# Editing an antibody Fv against the ATP synthase epsilon chain

The starting design was an antibody Fv that sat mainly against helices of its target, an ATP synthase epsilon chain from the Terrabacteria group. All structures and binding effects described here were predicted by computation, and none was measured.

Target sequence: MAKIHCRIITPQKLYREFDSDILTIETTEGQRGILPNHMPLVASLVIGKLSSVLDGEREEYAITGGLFYFRENKAEILVDAIESKEEIDLARAEQAKNRAEERIQHKREDIDLRRAEVALKKALNRIRVSKL

Starting design: VH: QVQLQQSGAELMKPGASVKISCKATGYIFTLSAIEWVKQRPGHGLEWIGEINLVFDSIHYNEKFKGKATFTADKSSNTAYMQLSSLTSEDSAVYYCARLGLFSLFASGYWGQGTSVTVSS VL: DIKMTQSPSSMYASLGERVTITCKASQDISGWLNWFQQKPGKSPKTLIYRADNLDDGVPSRFSGSGSGQDYSLTISSLEYEDMGIYYCLQNYGDLYTFGSGTKLEIK

Predicted complex (target, then binder):
């Protein structure tokens, strides 16, 4: 009956605006399910997935981190990058995976290794969402 | 060179529990996932489930929920599967494997298998 | 719970013969289909991942094809070392399923 009103925003644009029965987010403190009338919440999002269910229909998104604001049945979702399952180019995600794996094999500095591991996790996240 | 080394054969009594280890070498363990697979004579291969260390998730085949439990020790690069309340139906060879796109260096690799025999 | 129907369950073939093994999924799995070979007394070995990608070190006589629900493994010219049991695996979504296996013997 009650719905969550969702806005997903990137630095470039309003990506999508939609209603949802349930949001599932992956935060720095773990996975959280958000239902209508949930208490106000601010959370940091990790490299992970965002799931939305509306009238039994599930949508899956790969995100690269960001911030989640919830208040009065409105969710503001601020992400650095996002792709839906349908938008993910699997071949490009695999190329990003392979490139990150190569950088890890040929590591030179701790900072370079950490950046390569983040890149790998971003690519793997896109790949897992594409196959859901 | 990727290698998955499993613990040795186990002879168990009904009702006991057994813990099978799978030690990974040759790649970054915490950026991967481990699959567990059962093979009984005459039954082929059966997927038990996956522990994903990239996203800290675990998925079980419904048939094995309550039977199998997956854990991992990141400091020793070792994944574990515990089988509880053993019966003769649990007598099989069990494999750990890297299957699919979560592998860093190869598309797939299998451990050597661990034979579990439950006698009564 | 995606079901995999693998056929045939067993077959005999001659050296040099073209061999085809099939797997059908109960739903569209979008190419998330893999092929494995298991020789007697050994662990399975990956042959093909994601429908048509040959794993490292696998002879080029092996190939995979298919899309949607229907997938095939082909051996273009059978060799003695190809005897064994072949399995497909769908890894679509979070729950994976093996085919029942195909035993390949040389007559």
């Amino acid at each position: 009956m009650a719905k969550i009103h969702c806005r997903i925003i990137t630095p470039q644009k309003l990506y999508r605006e939609f209603d949802s029965d349930i949001l599932t987010i992956e935060t720095t403190e773990g996975q959280r399910g958000i239902l209508p009338n949930h208490m106000p919440l601010v959370a940091s999002l990790v490299i992970g997935k965002l799931s939305s269910v509306l009238d039994g229909e599930r949508e899956e998104y790969a995100i690269t981190g960001g911030l989640f604001y919830f208040r009065e049945n409105k969710a503001e979702i601020l992400v650095d990058a996002i792709e839906s399952k349908e938008e993910i180019d699997l071949a490009r995600a695999e190329q990003a995976k392979n490139r990150a794996e190569e950088r890890i094999q040929h590591k030179r500095e701790d900072i370079d290794l950490r950046r390569a591991e983040v890149a790998l996790k971003k690519a793997l996240n896109r790949i897992r969402v594409s196959k859901l | 060179q990727v290698q998955l080394q499993q613990s040795g054969a186990e002879l168990m009594k009904p009702g006991a529990s057994v813990k099978i280890s799978c030690k990974a070498t040759g790649y970054i363990f915490t950026l991967s996932a481990i699959e567990w697979v059962k093979q009984r004579p005459g039954h082929g291969l059966e997927w038990i489930g996956e522990i994903n260390l990239v996203f800290d998730s675990i998925h079980y085949n419904e048939k094995f929920k309550g039977k199998a439990t997956f854990t991992a020790d990141k400091s020793s690069n070792t994944a574990y599967m515990q089988l509880s309340s053993l019966t003769s139906e649990d007598s099989a060879v069990y494999y750990c494997a890297r299957l699919g796109l979560f592998s860093l260096f190869a598309s797939g690799y299998w451990g050597q298998g661990t034979s579990v025999t439950v006698s009564s | 719970d995606i079901k995999m129907t693998q056929s045939p369950s067993s077959m005999y073939a001659s050296l040099g013969e073209r061999v085809t093994i099939t797997c059908k999924a109960s739903q569209d799995i979008s190419g998330w289909l893999n092929w494995f070979q298991q020789k007697p007394g050994k662990s399975p070995k990956t042959l093909i991942y994601r429908a048509d990608n040959l794993d490292d070190g696998v002879p080029s006589r092996f190939s995979g094809s298919g899309s949607g629900q229907d997938y095939s493994l082909t051996i273009s010219s059978l060799e003695y070392e190809d005897m064994g049991i072949y399995y497909c695996l769908q890894n679509y979504g979070d729950l994976y399923t093996f085919g029942s296996g195909t035993k390949l013997e040389i007559k």

Residues are numbered sequentially along each chain, without an antibody numbering scheme. On the heavy chain, I28 and L31 of CDR-H1 lay against target I104 and target E117/L120, respectively. Heavy V54 and F55 of CDR-H2 covered target K121 and L124, while heavy L101 and F102 of CDR-H3 met target I127 and L124. Light W32 rested on target L90 and K131, light R50 formed a salt bridge with target E94, and light N91, G93 and Y96 hydrogen-bonded to target K131.

Each candidate was compared with the reference, the best design up to that point.

## 1. Light D94F

Light D94, in CDR-L3, only grazed target L132. The predicted effect of placing phenylalanine there was strongly negative, and no reliable binding pose emerged. With target K49 nearby, this site may suit an acid better than a bulky, uncharged ring.

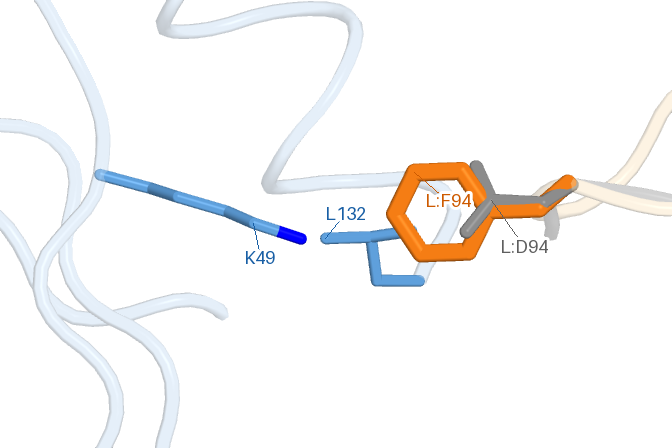
Light D94F is overlaid on the reference pose near target K49 and L132, with the old side chain gray, the new one orange and target residues blue. Only one of the repeated predictions is pictured each time, with dashes for its possible hydrogen bonds; the text follows the consensus of the predictions, so the two can differ.

## 2. Heavy L31I/F55D

Heavy L31 lay against target E117 and L120, and heavy F55 spread across target K121, L124, N125 and R128. Together the edits had a large negative predicted effect, leaving the complex without a dependable pose. Aspartate probably could not replace the ring's broad nonpolar surface, although the altered branching at heavy 31 may also have mattered.

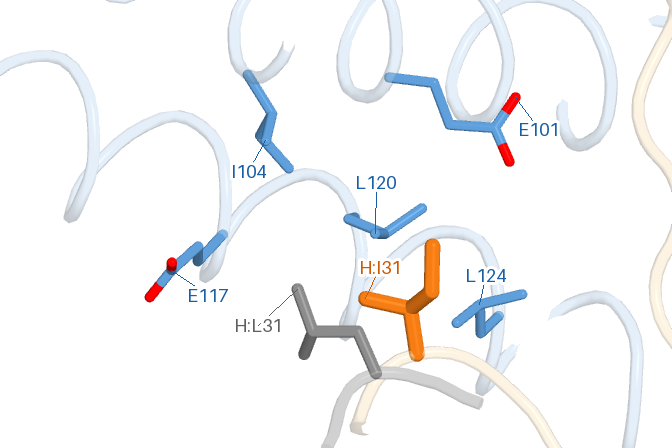
Heavy L31I is overlaid on the reference pose beside target E117, L120 and L124.

## 3. Heavy G100E

Heavy G100, in CDR-H3, had no persistent contact with the target. The predicted effect of glutamate was positive, and this candidate became the reference.

The new acid lay near target E101, a pairing of like charges that does not explain the gain. Elsewhere, heavy L104 came to rest on target N98, while heavy F102 left target L124. Replacing the flexible glycine may have favored a different loop shape.

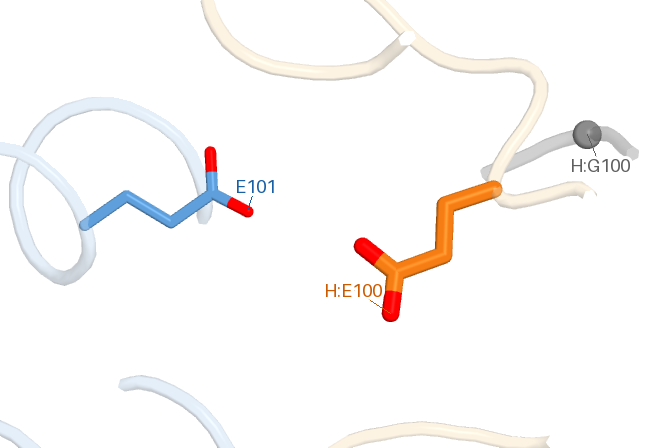
Heavy G100E is shown with target E101.

## 4. Heavy E100V

Valine replaced the newly adopted heavy E100, which sat close to target E101. The predicted effect was sharply negative. Valine made no lasting target contact, and removing the apparent repulsion brought no net benefit. Merely replacing glycine was therefore insufficient, and the loop may prefer an acid here or tolerate β-branching poorly.

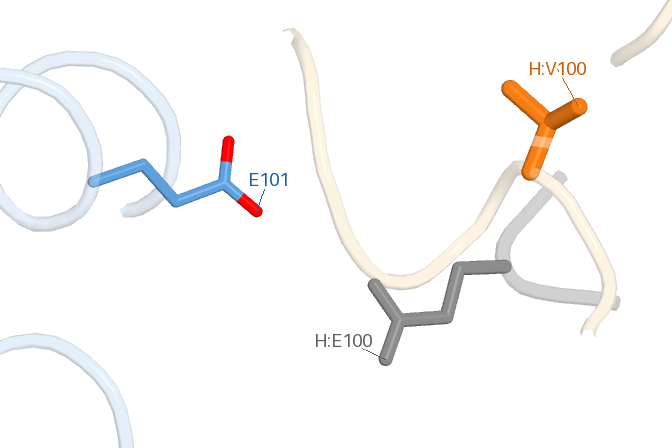
Heavy E100V is shown beside target E101.

## 5. Heavy F102P and light W32K

In the reference, heavy F102 contacted target K97 and I127, and light W32 of CDR-L1 contacted target L90 and K131. This pair had a strongly negative predicted effect, and the Fv could not be placed with confidence. Proline might have distorted CDR-H3, while lysine would have exchanged a broad ring for a positive charge beside target K131. Either could account for the loss.

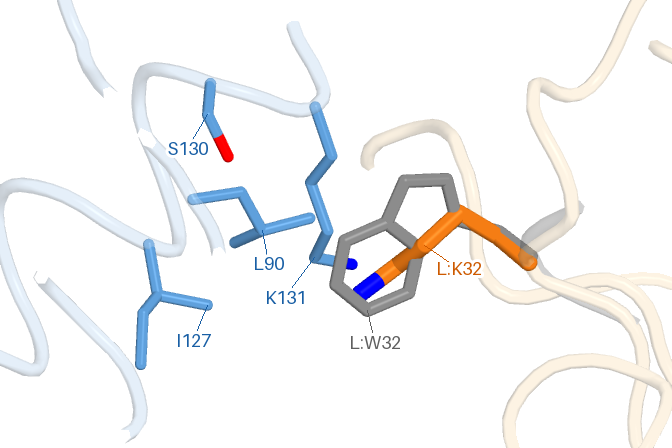
Light W32K is overlaid on the reference pose among target L90, I127 and K131.

## 6. Heavy F105N and light W32M

Heavy F105, in CDR-H3, leaned on target E102 and Q105, while light W32 spanned target L90 and K131. The predicted effect was negative by a wide margin.

Heavy N105 kept no regular contact, and light M32 only brushed target L90. Heavy F102 gained contact with target E94, but target K131 lost its packing with light Y92 and a hydrogen bond from the light G93 backbone. A looser pocket around that lysine was a plausible cause, though neither edit was tested alone.

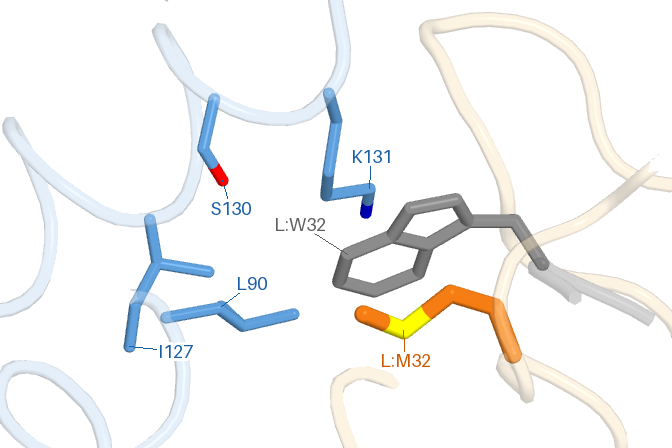
Light W32M is shown with target L90, I127 and K131.

## 7. Heavy L31I/F55A

Isoleucine again replaced heavy L31, over target E117 and L120, while alanine replaced heavy F55, over target K121, L124, N125 and R128. A large negative effect was predicted, with no trustworthy pose. Since alanine adds no charge, the aspartate's charge was unlikely to be the whole problem in candidate 2. Both candidates lost the ring, but both also carried heavy L31I.

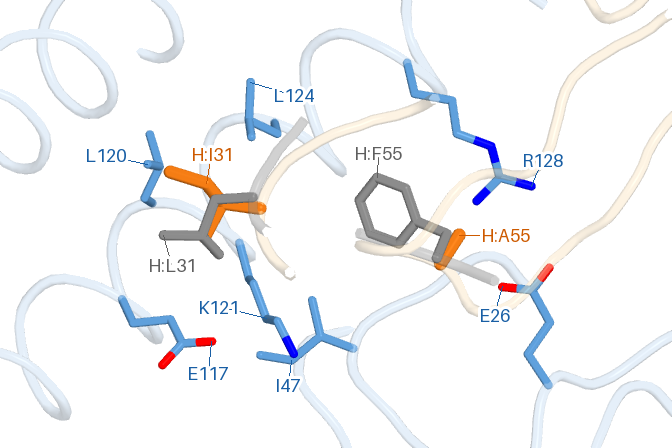
Heavy L31I/F55A is shown with target E117, L120, K121, L124 and R128.

## 8. Heavy F105L and light Y92H

Heavy F105 contacted target E102 and Q105, and light Y92 of CDR-L3 lay against target K131. The predicted effect was positive, so both edits passed into the reference.

Heavy L105 held no consistent target contact, and light H92 only skimmed target K131 and L132. These sparser contacts did not explain the improvement. Smaller side chains may have eased the fit of the loops, but neither edit could be credited separately.

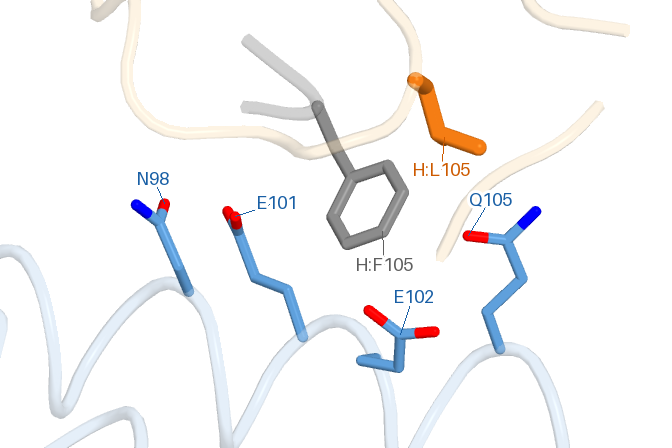
Heavy F105L is shown near target E101, E102 and Q105.

## 9. Heavy L104F and light W32F

Heavy L104, in CDR-H3, made marginal contact with target N98, and light W32 still bridged target L90 and K131. Introducing the two phenylalanines had a strongly negative predicted effect.

Heavy F104 only grazed target N98 and E102. Light F32 retained both partners, but the hydrogen bond from the light G93 backbone to target K131 disappeared. The smaller ring may have supported the pocket less well, or the extra bulk at heavy 104 may have fitted poorly.

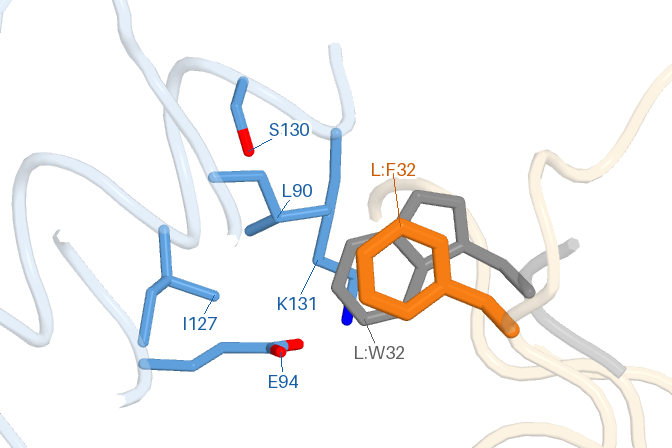
Light W32F is shown among target L90, I127 and K131.

## 10. Heavy F55I and light W32M

These edits replaced heavy F55, on target K121, L124, N125 and R128, and light W32, on target L90 and K131. The predicted effect was large and negative, and the pose became uncertain. Both replacements were hydrophobic, suggesting that at least one site needed a ring's size or flat shape as well.

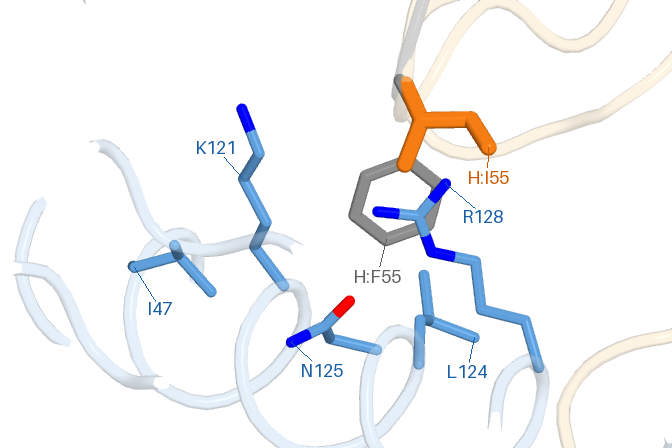
Heavy F55I is overlaid on the reference pose near target K121, L124, N125 and R128.

## 11. Heavy F102R and light D94E

Heavy F102 now lay against target K97 and L124, while light D94 had only slight contact with target L132. Here the predicted effect was positive, and the reference took on both edits.

Light E94 formed a salt bridge with target K49 and settled against target L132, plausibly because glutamate reaches farther than aspartate. The backbone of heavy R102 hydrogen-bonded to target K97. Heavy L101 gained contact with target I127, heavy L105 met target E101, and the heavy L104 backbone bonded to target Q105, although a light G93 hydrogen bond to target K131 was lost. The gain could have come from the salt bridge, a better seated CDR-H3, or both.

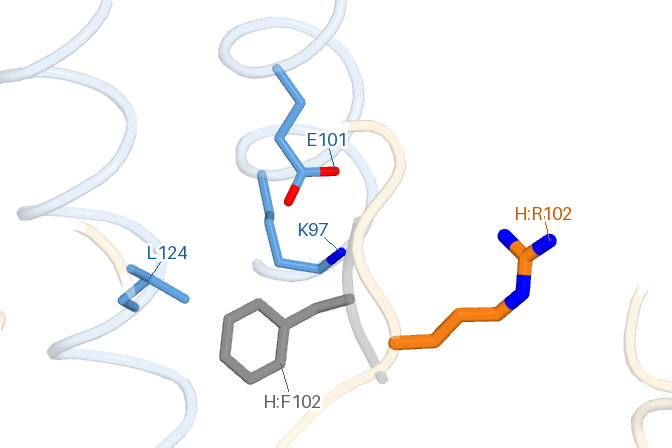
Heavy F102R is shown with target K97, E101 and L124.

## 12. Heavy V54R/L104F

Heavy V54 touched target K121 and L124 and bonded to that lysine through its backbone. Heavy L104 nestled among target N98, E101 and E102, with backbone hydrogen bonds to target E101 and Q105. The pair's predicted effect was strongly negative, and no convincing pose was found. Arginine may have been repelled by target K121, or phenylalanine may have crowded the helix.

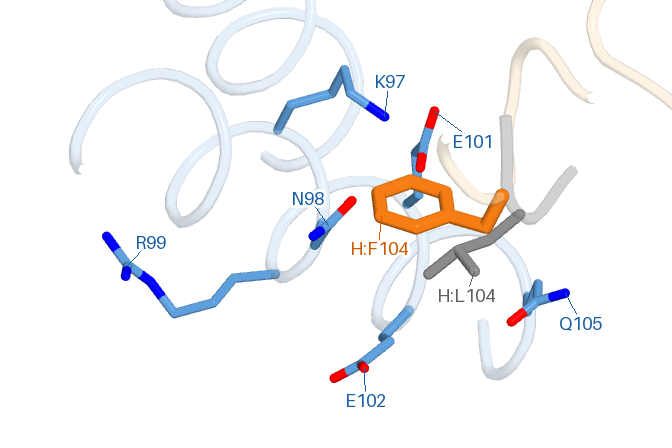
Heavy L104F is overlaid on the reference pose beside target N98, E101, E102 and Q105.

## 13. Heavy E100D/L104V

Heavy E100 lightly touched target K131, while heavy L104 contacted target N98, E101, E102 and Q105. The predicted effect was about neutral, and the reference was retained. Heavy D100 formed a salt bridge with target K131, but heavy V104 kept only its packing against target E101. The gain and loss may have offset each other.

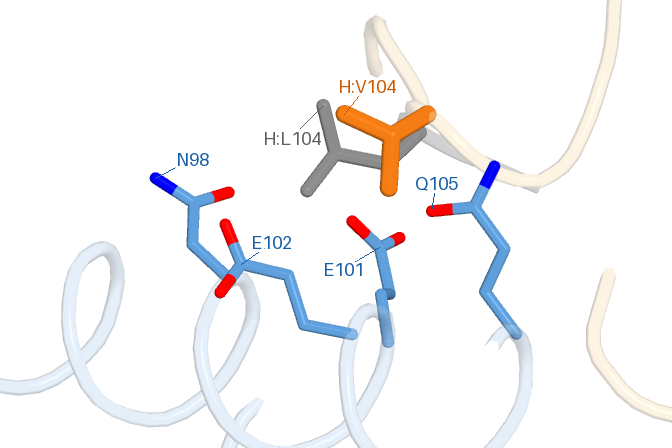
Heavy L104V is shown with target N98, E101, E102 and Q105.

## 14. Heavy L31Q/F55Y

Heavy L31 still rested on target E117 and L120, and heavy F55 on target K121, L124, N125 and R128. The predicted effect was heavily negative, with no credible pose. Retaining a ring was not enough, perhaps because the glutamine amide or tyrosine hydroxyl disturbed a largely nonpolar contact.

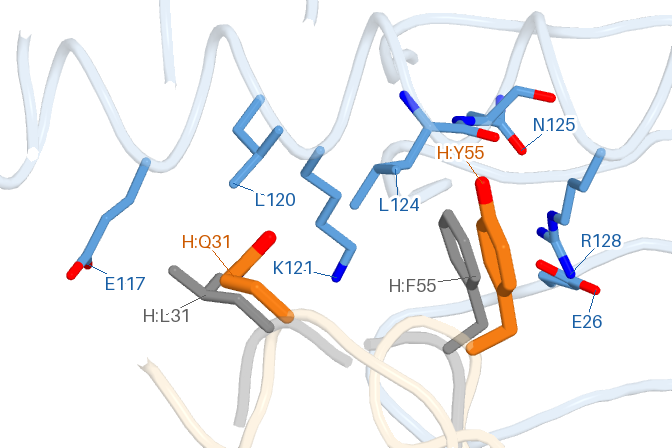
Heavy L31Q/F55Y is overlaid on the reference pose near target E117, L120, K121, L124 and R128.

## The final design and what the target favors

Candidate 11 was the best overall, carrying heavy G100E/F102R/F105L and light Y92H/D94E. Its predicted effect relative to the start was strongly positive, and its interface was modelled with confidence.

Final design: VH: QVQLQQSGAELMKPGASVKISCKATGYIFTLSAIEWVKQRPGHGLEWIGEINLVFDSIHYNEKFKGKATFTADKSSNTAYMQLSSLTSEDSAVYYCARLELRSLLASGYWGQGTSVTVSS VL: DIKMTQSPSSMYASLGERVTITCKASQDISGWLNWFQQKPGKSPKTLIYRADNLDDGVPSRFSGSGSGQDYSLTISSLEYEDMGIYYCLQNHGELYTFGSGTKLEIK

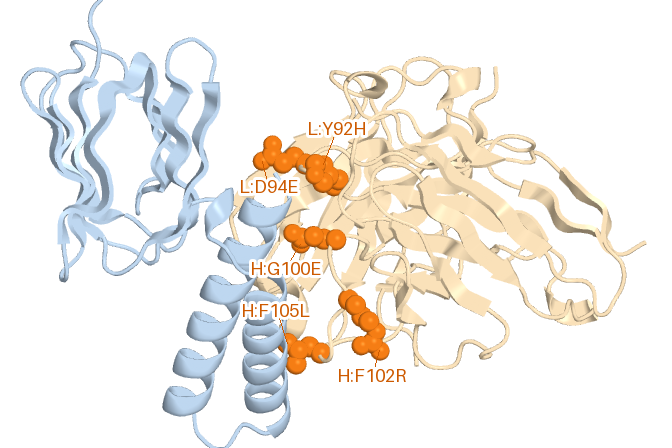
The whole final complex is shown with the target pale blue, the binder pale orange and side chains that differ from the start as orange spheres.

The predictions favored nonpolar cover for the target helix from E117 to R128, supplied by heavy L31, V54, F55 and L101. They also favored enclosing target K131 with the broad ring of light W32 and hydrogen bonds from light N91, H92, G93 and Y96. Complementary charges completed the light chain's contribution, with light R50 facing target E94 and light E94 reaching target K49.

In CDR-H3, the predictions favored an acid at heavy 100 and aliphatic side chains at heavy 104 and 105, lying along the helix around target E101. Heavy S103 hydrogen-bonded to that glutamate, and heavy R102 held target K97 through its backbone.

The clearest edits to avoid were light D94F and heavy E100V, each unfavorable on its own. Every candidate that replaced heavy L31, V54 or F55 or light W32, or put phenylalanine at heavy 104, was also predicted to be much worse. Those edits always came in pairs, so the predictions favored keeping these residues without establishing what each contributed.